How does a binder grip a surface that mixes greasy side chains, exposed backbone and charges of both signs? That is the problem posed by this site on an ABM domain-containing protein from Pseudonocardiaceae, where strands lie beside helices. The binder is a nanobody of 112 residues, numbered sequentially along the chain rather than by an antibody scheme. All structures and effects on binding described here are computed, not measured in a laboratory.

Target sequence: MTTTETGVFRVLLEIDIGDTPPSDFFAAWDRMAATAGRAPGILAQSLNAHTRETGRYFVVSEWDTPEDFRAFSAGEAHEELAKALKALGRTVSMTGMRQVRTSPPADPEERP

Starting nanobody: EVQLVESGGGLVQAGGSLRLSCVASGITKNMENVAWYRQPPGNERDWVATIFFDYTWEADSVKGRFTVSRDNAKNTLYLQMNSLEPEDTATYYCWDFLRFIWGQGTLVTVSS

In silico complex, binder last:
């Protein structure tokens, strides 16, 4: 039986940066992440590289509620940072997901 | 290229209704990341309503009177505006926050 506490809302953003140097893209993402990290309801965020396709990245953000994400996405700071990221890459998709199950790590007796 | 074109604005008496449309051209997928904003004369742009996949939100100032919806077969976002008040007078804009594209706006004037 999984313990379920529904409410964590995740947004998965896929970005293709084409010929943009990754360091330029990482710097822009760091600025967005700093701003998003102060947003009400933010729980976590990460930037993830596709393991095979060069230039393909995924941002995962985690929010207390879908309303918290909506409020952030409507904000002036988000709009300015989103424009900066759009200049460095093409947004391929943006998908919302609601957590329906979670599982804690195994007992310490289990080894890697 | 993607373009957004709003329509349906006009002059209406207080208490009346209008339906705004925003037609997206040049897209190959559903309108899953879209919003309505408005700019009253001499004032800042205000958020009105958002669709993010299956989530819909309307601003508190219009909740119960305005309903956002879409028809994916027609690539069209709608804003049904009922019980209009003079304070609803504004230019209404469609915003695609996946692609960061604004429409040109459609003027709504509510008279007493």
């Amino acid at each position: 039986m999984t313990t379920t506490e529904t409410g964590v809302f995740r947004v998965l953003l896929e970005i293709d940066i084409g010929d943009t140097p990754p360091s330029d893209f990482f710097a822009a993402w760091d600025r967005m992440a700093a701003t998003a990290g102060r947003a009400p309801g933010i729980l976590a965020q990460s930037l993830n590289a596709h393991t095979r396709e060069t230039g393909r990245y995924f941002v995962v953000s985690e929010w207390d509620t879908p309303e918290d994400f909506r409020a952030f996405s409507a904000g002036e700071a988000h709009e300015e940072l989103a424009k900066a990221l759009k200049a460095l890459g093409r947004t391929v998709s943006m998908t919302g997901m609601r957590q329906v199950r979670t599982s804690p790590p195994a007992d310490p007796e289990e080894r890697p | 290229e993607v373009q957004l074109v709003e329509s349906g604005g006009g002059l209406v008496q207080a208490g009346g209704s209008l339906r705004l449309s925003c037609v997206a051209s040049g897209i190959t997928k559903n309108m899953e990341n879209v919003a309505w904003y408005r700019q009253p004369p001499g004032n800042e742009r205000d958020w009105v309503a958002t669709i993010f996949f299956d989530y819909t939100w309307e601003a508190d100032s219009v909740k119960g009177r305005f309903t956002v919806s879409r028809d994916n077969a027609k690539n069209t976002l709608y804003l049904q505006m009922n019980s209009l008040e003079p304070e609803d007078t504004a230019t209404y804009y469609c915003w695609d926050f996946l692609r960061f594209i604004w429409g040109q706006g459609t003027l709504v004037t509510v008279s007493s």

In the starting model, the binder's CDR2 loop sets Phe52 against target Phe9, Val11, Phe69, Met94 and Gly96, with binder Phe53, Tyr55 and Trp57 nearby. CDR3 stretches from target Met94 to Ala82 and Lys86, while framework Arg45 forms a salt bridge with target Glu79. Every mutation is in the binder, and each mutant is compared with the parent, the best design up to that point.

What happens with N33Q in CDR1 and F97M in CDR3?

Result: The pair is predicted to be beneficial, and this mutant becomes the parent. Asn33 only grazes target Met94, whereas the longer Gln33 hydrogen-bonds to its backbone. Met97 keeps the old ring's contact with Met94 and adds target Phe69 and Ser73, and binder Phe100 picks up target Glu79 and Lys83. Reach and flexibility may both help, but their contributions cannot be separated.

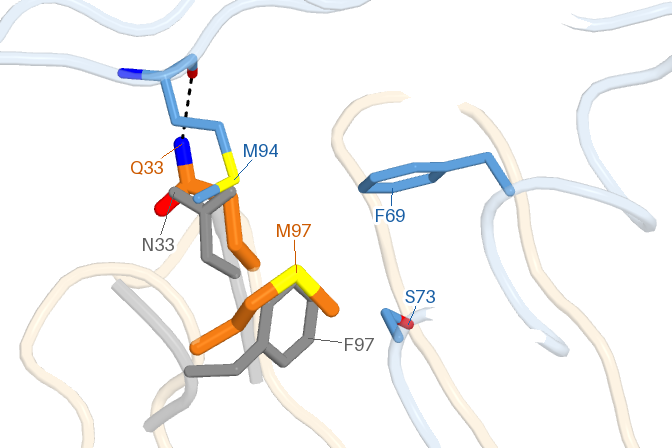
F97M and N33Q beside target Phe69, Ser73 and Met94, with old side chains gray, new ones orange and target residues blue. In every panel, a dashed line is a polar contact in that particular model; the text counts only contacts that most of the models share.

How do W57R in CDR2 and I101T in CDR3 fare?

Result: They are predicted to impair binding severely, and the model finds no reliable placement for the nanobody. In the parent, Trp57 covers target Pro66, Glu67 and Arg70 and hydrogen-bonds to Glu67, while Ile101 just brushes target Lys86. Trading a broad ring for a positive charge beside Arg70 is the likelier cause, though neither mutation is tested alone.

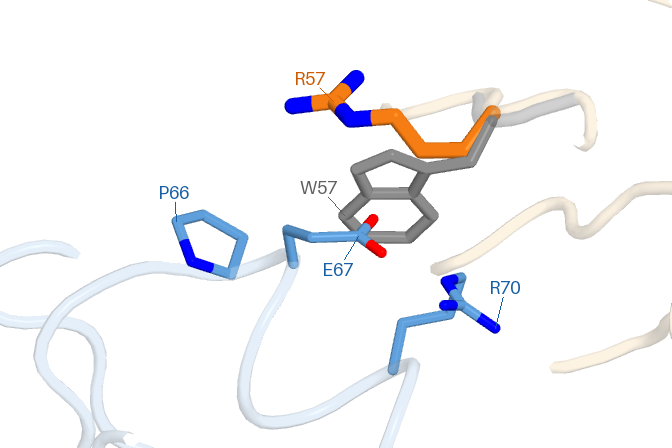
W57R, overlaid on the parent's pose, near target Pro66, Glu67 and Arg70.

What does F100A do in CDR3?

Result: This mutant is superior by the score and takes over as parent. Phe100 lies against target Glu79, Ala82, Lys83 and Lys86, and alanine retains Ala82 and Lys86. Binder Trp95 now reaches Glu79 and Lys83, and Trp102 reaches Glu79, although Trp57 loses target Glu67 and Met97 loses target Phe69. Removing the ring seems to let its neighbours settle against the helix.

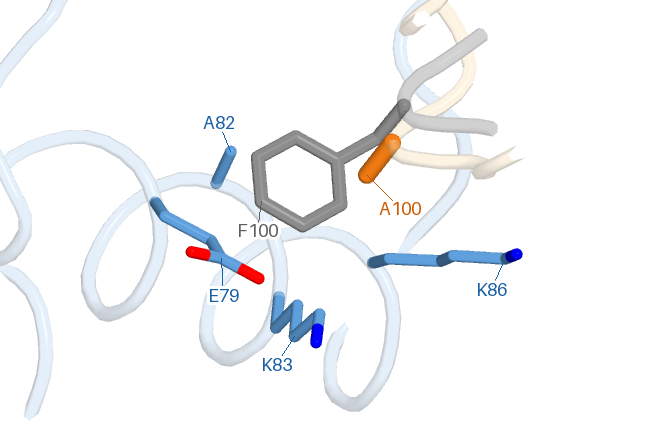
F100A with target Glu79, Ala82, Lys83 and Lys86.

What follows from Q33I together with T50I and F52M in CDR2?

Result: The combination is predicted to be strongly deleterious. Ile33 touches target Phe69 and Met94 but cannot make glutamine's hydrogen bond. Ile50 rests on target Arg70 much as threonine does. Met52 leaves target Val11 and Met94 through Gly96 for Pro66 and Arg70, and binder Phe53 takes up part of the vacated patch. The lost hydrogen bond and the lost ring could both matter.

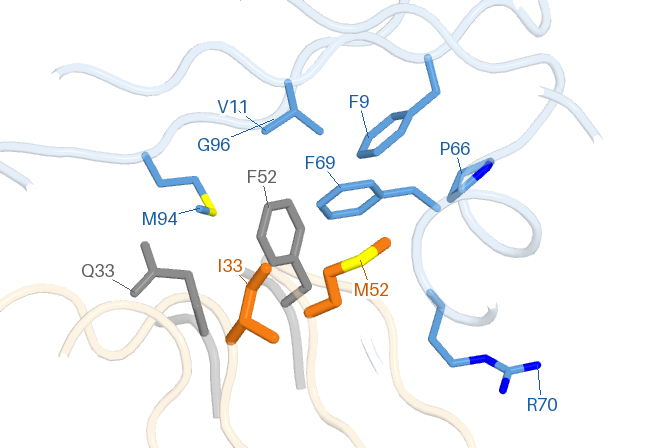
F52M and Q33I among target Phe9, Val11, Phe69 and Met94.

What about Q33K, W57D and M97S?

Result: The mutant is far inferior by the score, and it docks differently. Lys33 lacks the hydrogen bond to target Met94, and Asp57 has no stable contact where tryptophan covers target Pro66 and Arg70. Ser97 gives up target Ser73, His78 and Met94 and makes a backbone hydrogen bond to Lys86 instead. Too many supports change at once to blame any one.

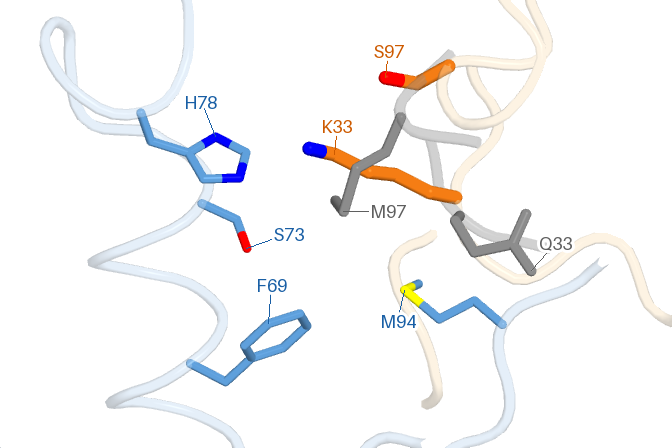
M97S and Q33K near target Phe69, Ser73, His78 and Met94.

How does the design respond to F53D in CDR2 with L98V in CDR3?

Result: Binding is predicted to be impaired. Phe53 leans on target Met94 and Thr95, whereas Asp53 hydrogen-bonds to Thr95 and the backbone of Gly96. Val98 gains a backbone hydrogen bond to target Thr91 but loses leucine's contact with Ser93, and binder Trp95 slips off target Lys83. New hydrogen bonds alone do not guarantee a better prediction.

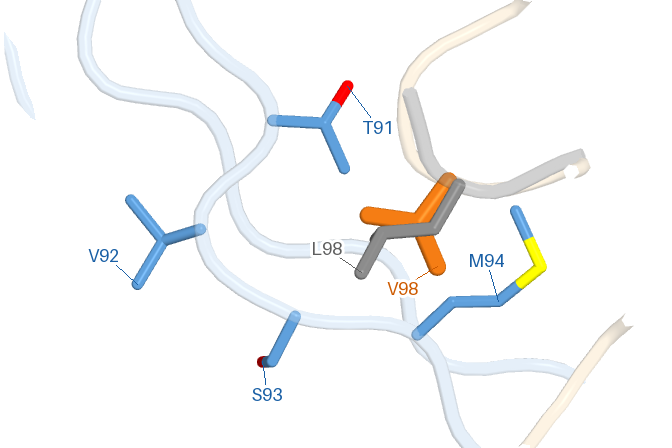
L98V beside target Thr91, Val92, Ser93 and Met94.

What is the effect of M97W?

Result: It is predicted to be deleterious. Tryptophan keeps target His78 and Met94, trades Ser73 for Leu13 and Ala82, and hydrogen-bonds to His78. Yet binder Gln33 loses its bond to the Met94 backbone, and Phe52 loses target Thr95. The bulky ring probably gains its contacts by disturbing the fit along the strand.

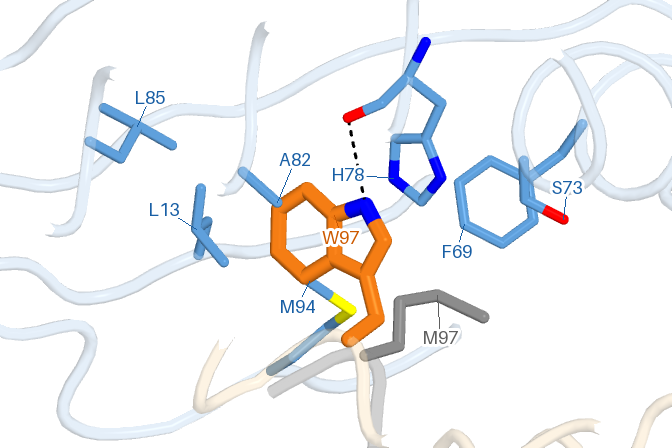
M97W among target Leu13, Ser73, His78, Ala82 and Met94.

And L98V by itself?

Result: The mutant is inferior by the score. Leucine rests on target Thr91 and Ser93, while the shorter valine only skims the stretch from Thr91 to Met94. Binder Trp57 regains target Glu67, but Gln33 stops packing against Met94 and Trp95 leaves target Glu79 and Lys83. Leucine's length and shape appear to help seat the whole loop, and this mutation may explain the earlier result with F53D.

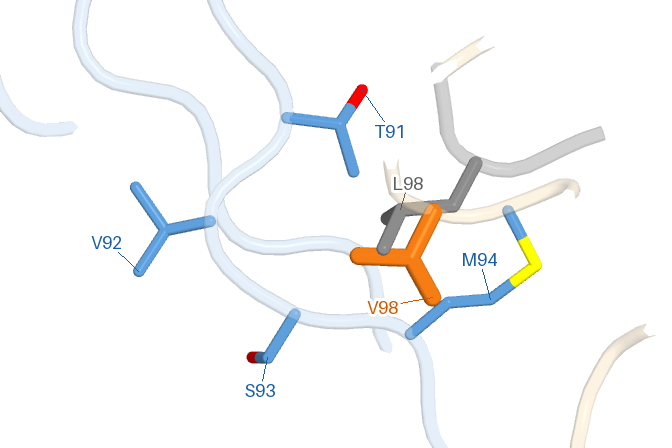
L98V along the target strand from Thr91 to Met94.

What comes of T28F in CDR1 and R99N in CDR3?

Result: The pair is predicted to be neutral, so the parent stays. Neither threonine nor phenylalanine at position 28 has a lasting contact with the target. Asn99 keeps the hydrogen bond that Arg99 makes to target Lys86, as expected for a bond that uses the backbone.

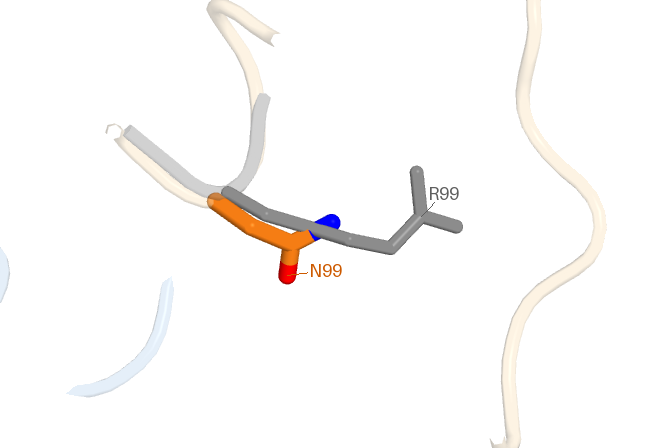
R99N, with no target residue close enough to be drawn.

How do F53D, L98I and A100L perform together?

Result: They are predicted to impair binding. Asp53 bonds to the backbone of target Gly96, Ile98 exchanges target Ser93 for Met94, and Leu100 keeps target Ala82 and Lys86 while adding a backbone hydrogen bond to Lys86. Binder Tyr55 gains a bond to target Glu5, but Trp95 loses Glu79 and Lys83, and Met97 loses Ser73. Either branching near the backbone at 98 or renewed bulk at 100 could unseat CDR3.

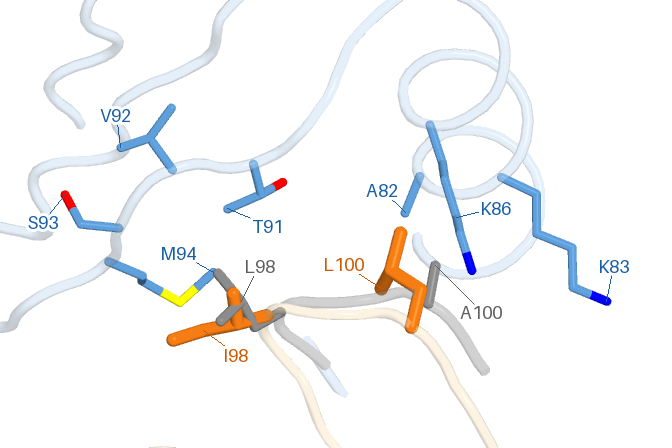
L98I and A100L with target Ala82, Lys86, Thr91, Ser93 and Met94.

What if T28F accompanies L98V?

Result: The combination is predicted to be deleterious. Phe28 stays clear of the target. Val98 contacts target Thr91, with a backbone hydrogen bond, but not Ser93. Binder Trp95 again loses target Glu79 and Lys83, and Met97 loses Ser73. The resemblance to L98V alone points to valine as the cause.

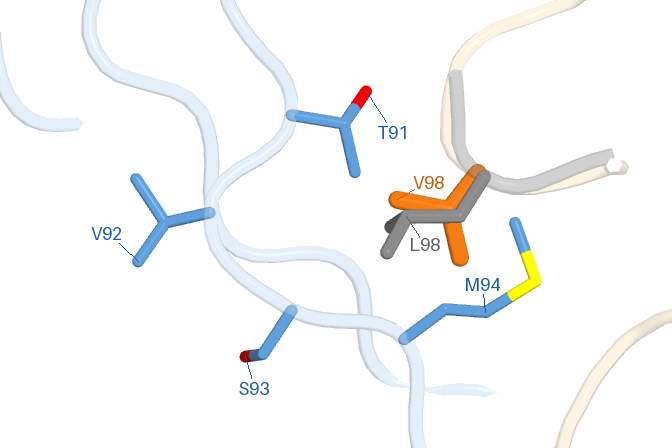
L98V next to target Thr91, Val92, Ser93 and Met94.

Where do F52T and A100G lead?

Result: This mutant is far inferior by the score, with no trustworthy docked structure. Threonine is too small to replace Phe52 across target Phe9, Val11, Phe69 and Met94. Glycine removes the methyl group facing target Ala82 and Lys86 and may loosen the loop. The missing ring is the stronger suspect, but both could contribute.

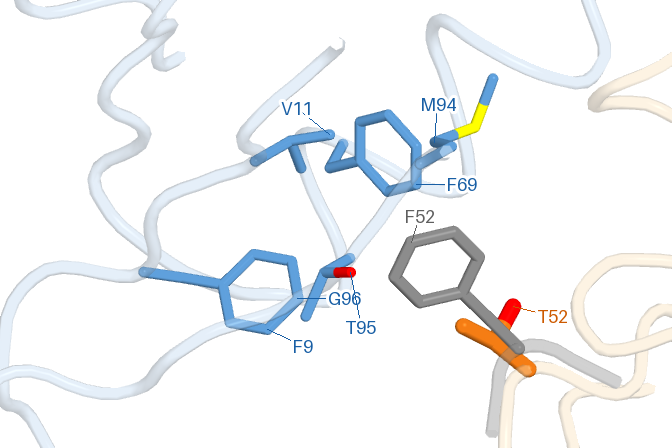
F52T, overlaid on the parent's pose, facing target Phe9, Val11, Phe69 and Met94.

What happens when T28F and E32D in CDR1 join F53D?

Result: The set is predicted to improve binding, and this mutant is the new parent. Positions 28 and 32 make no persistent target contact before or after. Asp53 replaces the ring's packing with hydrogen bonds to target Thr95 and the Gly96 backbone, while binder Phe52 loses Gly96. A carboxylate suits such a polar strand edge, and the less favorable F53D mutants both also replace Leu98. Still, F53D is never isolated, so the CDR1 mutations may share the credit.

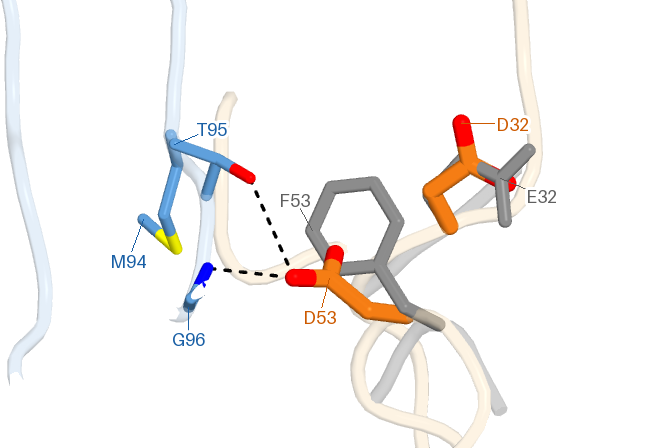
F53D and E32D with target Met94, Thr95 and Gly96.

How does W95K in CDR3 compare?

Result: It is inferior by the score. Lysine forms a salt bridge with target Glu79 in place of tryptophan's packing on Glu79 and Lys83, and the nanobody shifts. Binder Gln33 now bonds to target Ser73, Asp32 takes over the Met94 backbone, Met97 loses Met94, and Trp47 loses target Ala74. An exposed charge pair apparently does not compensate for the broad ring.

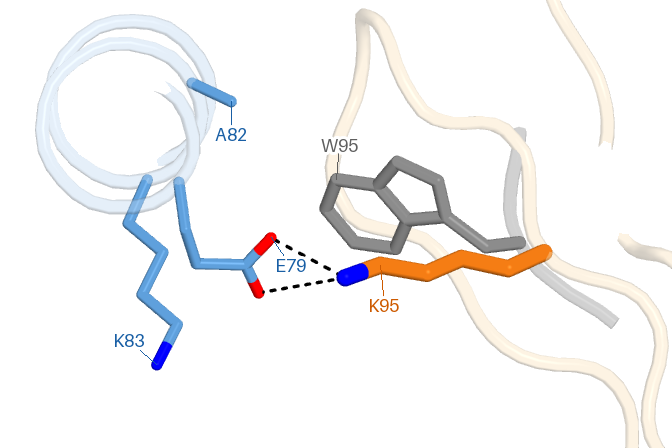
W95K near target Glu79, Ala82 and Lys83.

What does F52L do?

Result: It is predicted to be strongly deleterious. Leucine keeps target Phe9 and Phe69 but no longer reaches Val11, Met94 or Thr95. This lone mutation suggests that hydrophobicity is not enough: the patch seems to need the ring's size and flat shape, consistent with the methionine and threonine mutants.

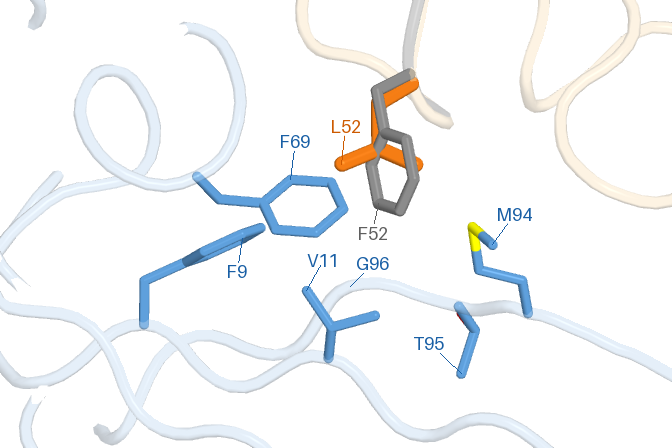
F52L facing target Phe9, Val11, Phe69, Met94 and Thr95.

What about L98Y with R99D?

Result: Binding is predicted to be severely impaired, and the model cannot place the binder with confidence. In the parent, Leu98 lies on target Thr91 and Ser93, and the backbone of Arg99 bonds to target Lys86. Tyrosine may be too bulky, or aspartate may disturb the loop, but there are no dependable contacts to settle it.

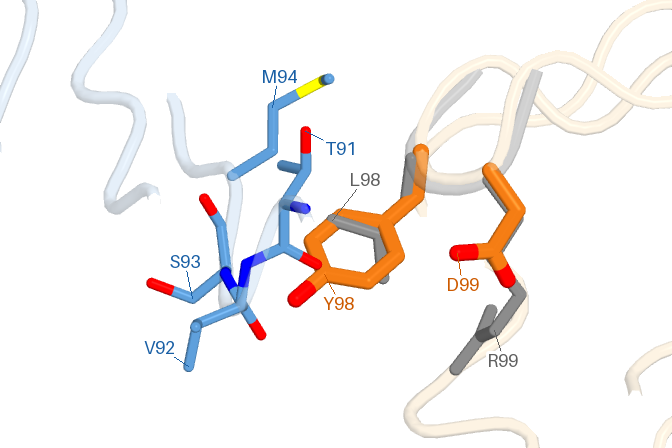
L98Y and R99D, overlaid on the parent's pose, beside target Thr91 through Met94.

How do M97R and I101P fare?

Result: The mutant is far inferior by the score and has no reliable binding pose. Arginine would put a charge where Met97 nestles against target Ser73 and Met94. Ile101 has only a glancing contact with target Lys86, but proline restricts the backbone and could reshape CDR3. Either might be responsible.

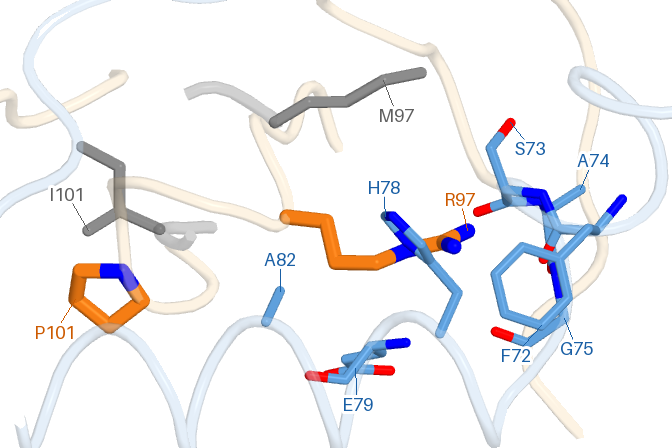
M97R and I101P, overlaid on the parent's pose, near target Ser73, His78, Glu79 and Ala82.

The best design overall carries T28F, E32D, N33Q, F53D, F97M and F100A. It is far superior to the start by the score, and its interface is predicted with confidence.

Final nanobody: EVQLVESGGGLVQAGGSLRLSCVASGIFKNMDQVAWYRQPPGNERDWVATIFDDYTWEADSVKGRFTVSRDNAKNTLYLQMNSLEPEDTATYYCWDMLRAIWGQGTLVTVSS

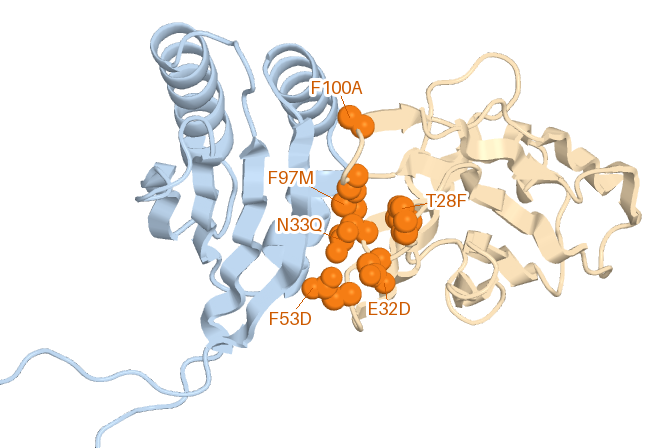
The final complex, with the target pale blue, the binder pale orange and side chains that differ from the start as orange spheres.

For this target, the predictions favor an aromatic ring at binder position 52, spanning target Phe9, Val11, Phe69 and Met94. Along the strand they favor leucine at 98 against target Thr91 and Ser93. With less certainty, since these arrive in combinations, they also favor flexible methionine at 97 and hydrogen-bonding side chains at 33 and 53: glutamine for the Met94 backbone, and aspartate for Thr95 and Gly96.

On the helices, they favor a small alanine at 100, with binder Trp95 and Trp102 lying against target Glu79. Binder Trp47, Tyr55 and Trp57 cover the region around target Pro66 and Arg70, although their individual value is untested. Position 99 contributes through its backbone and tolerates asparagine.

The predictions argue against smaller side chains at 52, valine at 98, tryptophan at 97 and lysine at 95. Charges at 57 or 97 and proline at 101 appear only in much poorer combinations and call for caution. Above all, an added hydrogen bond or salt bridge is not favored when it comes at the expense of the surrounding fit.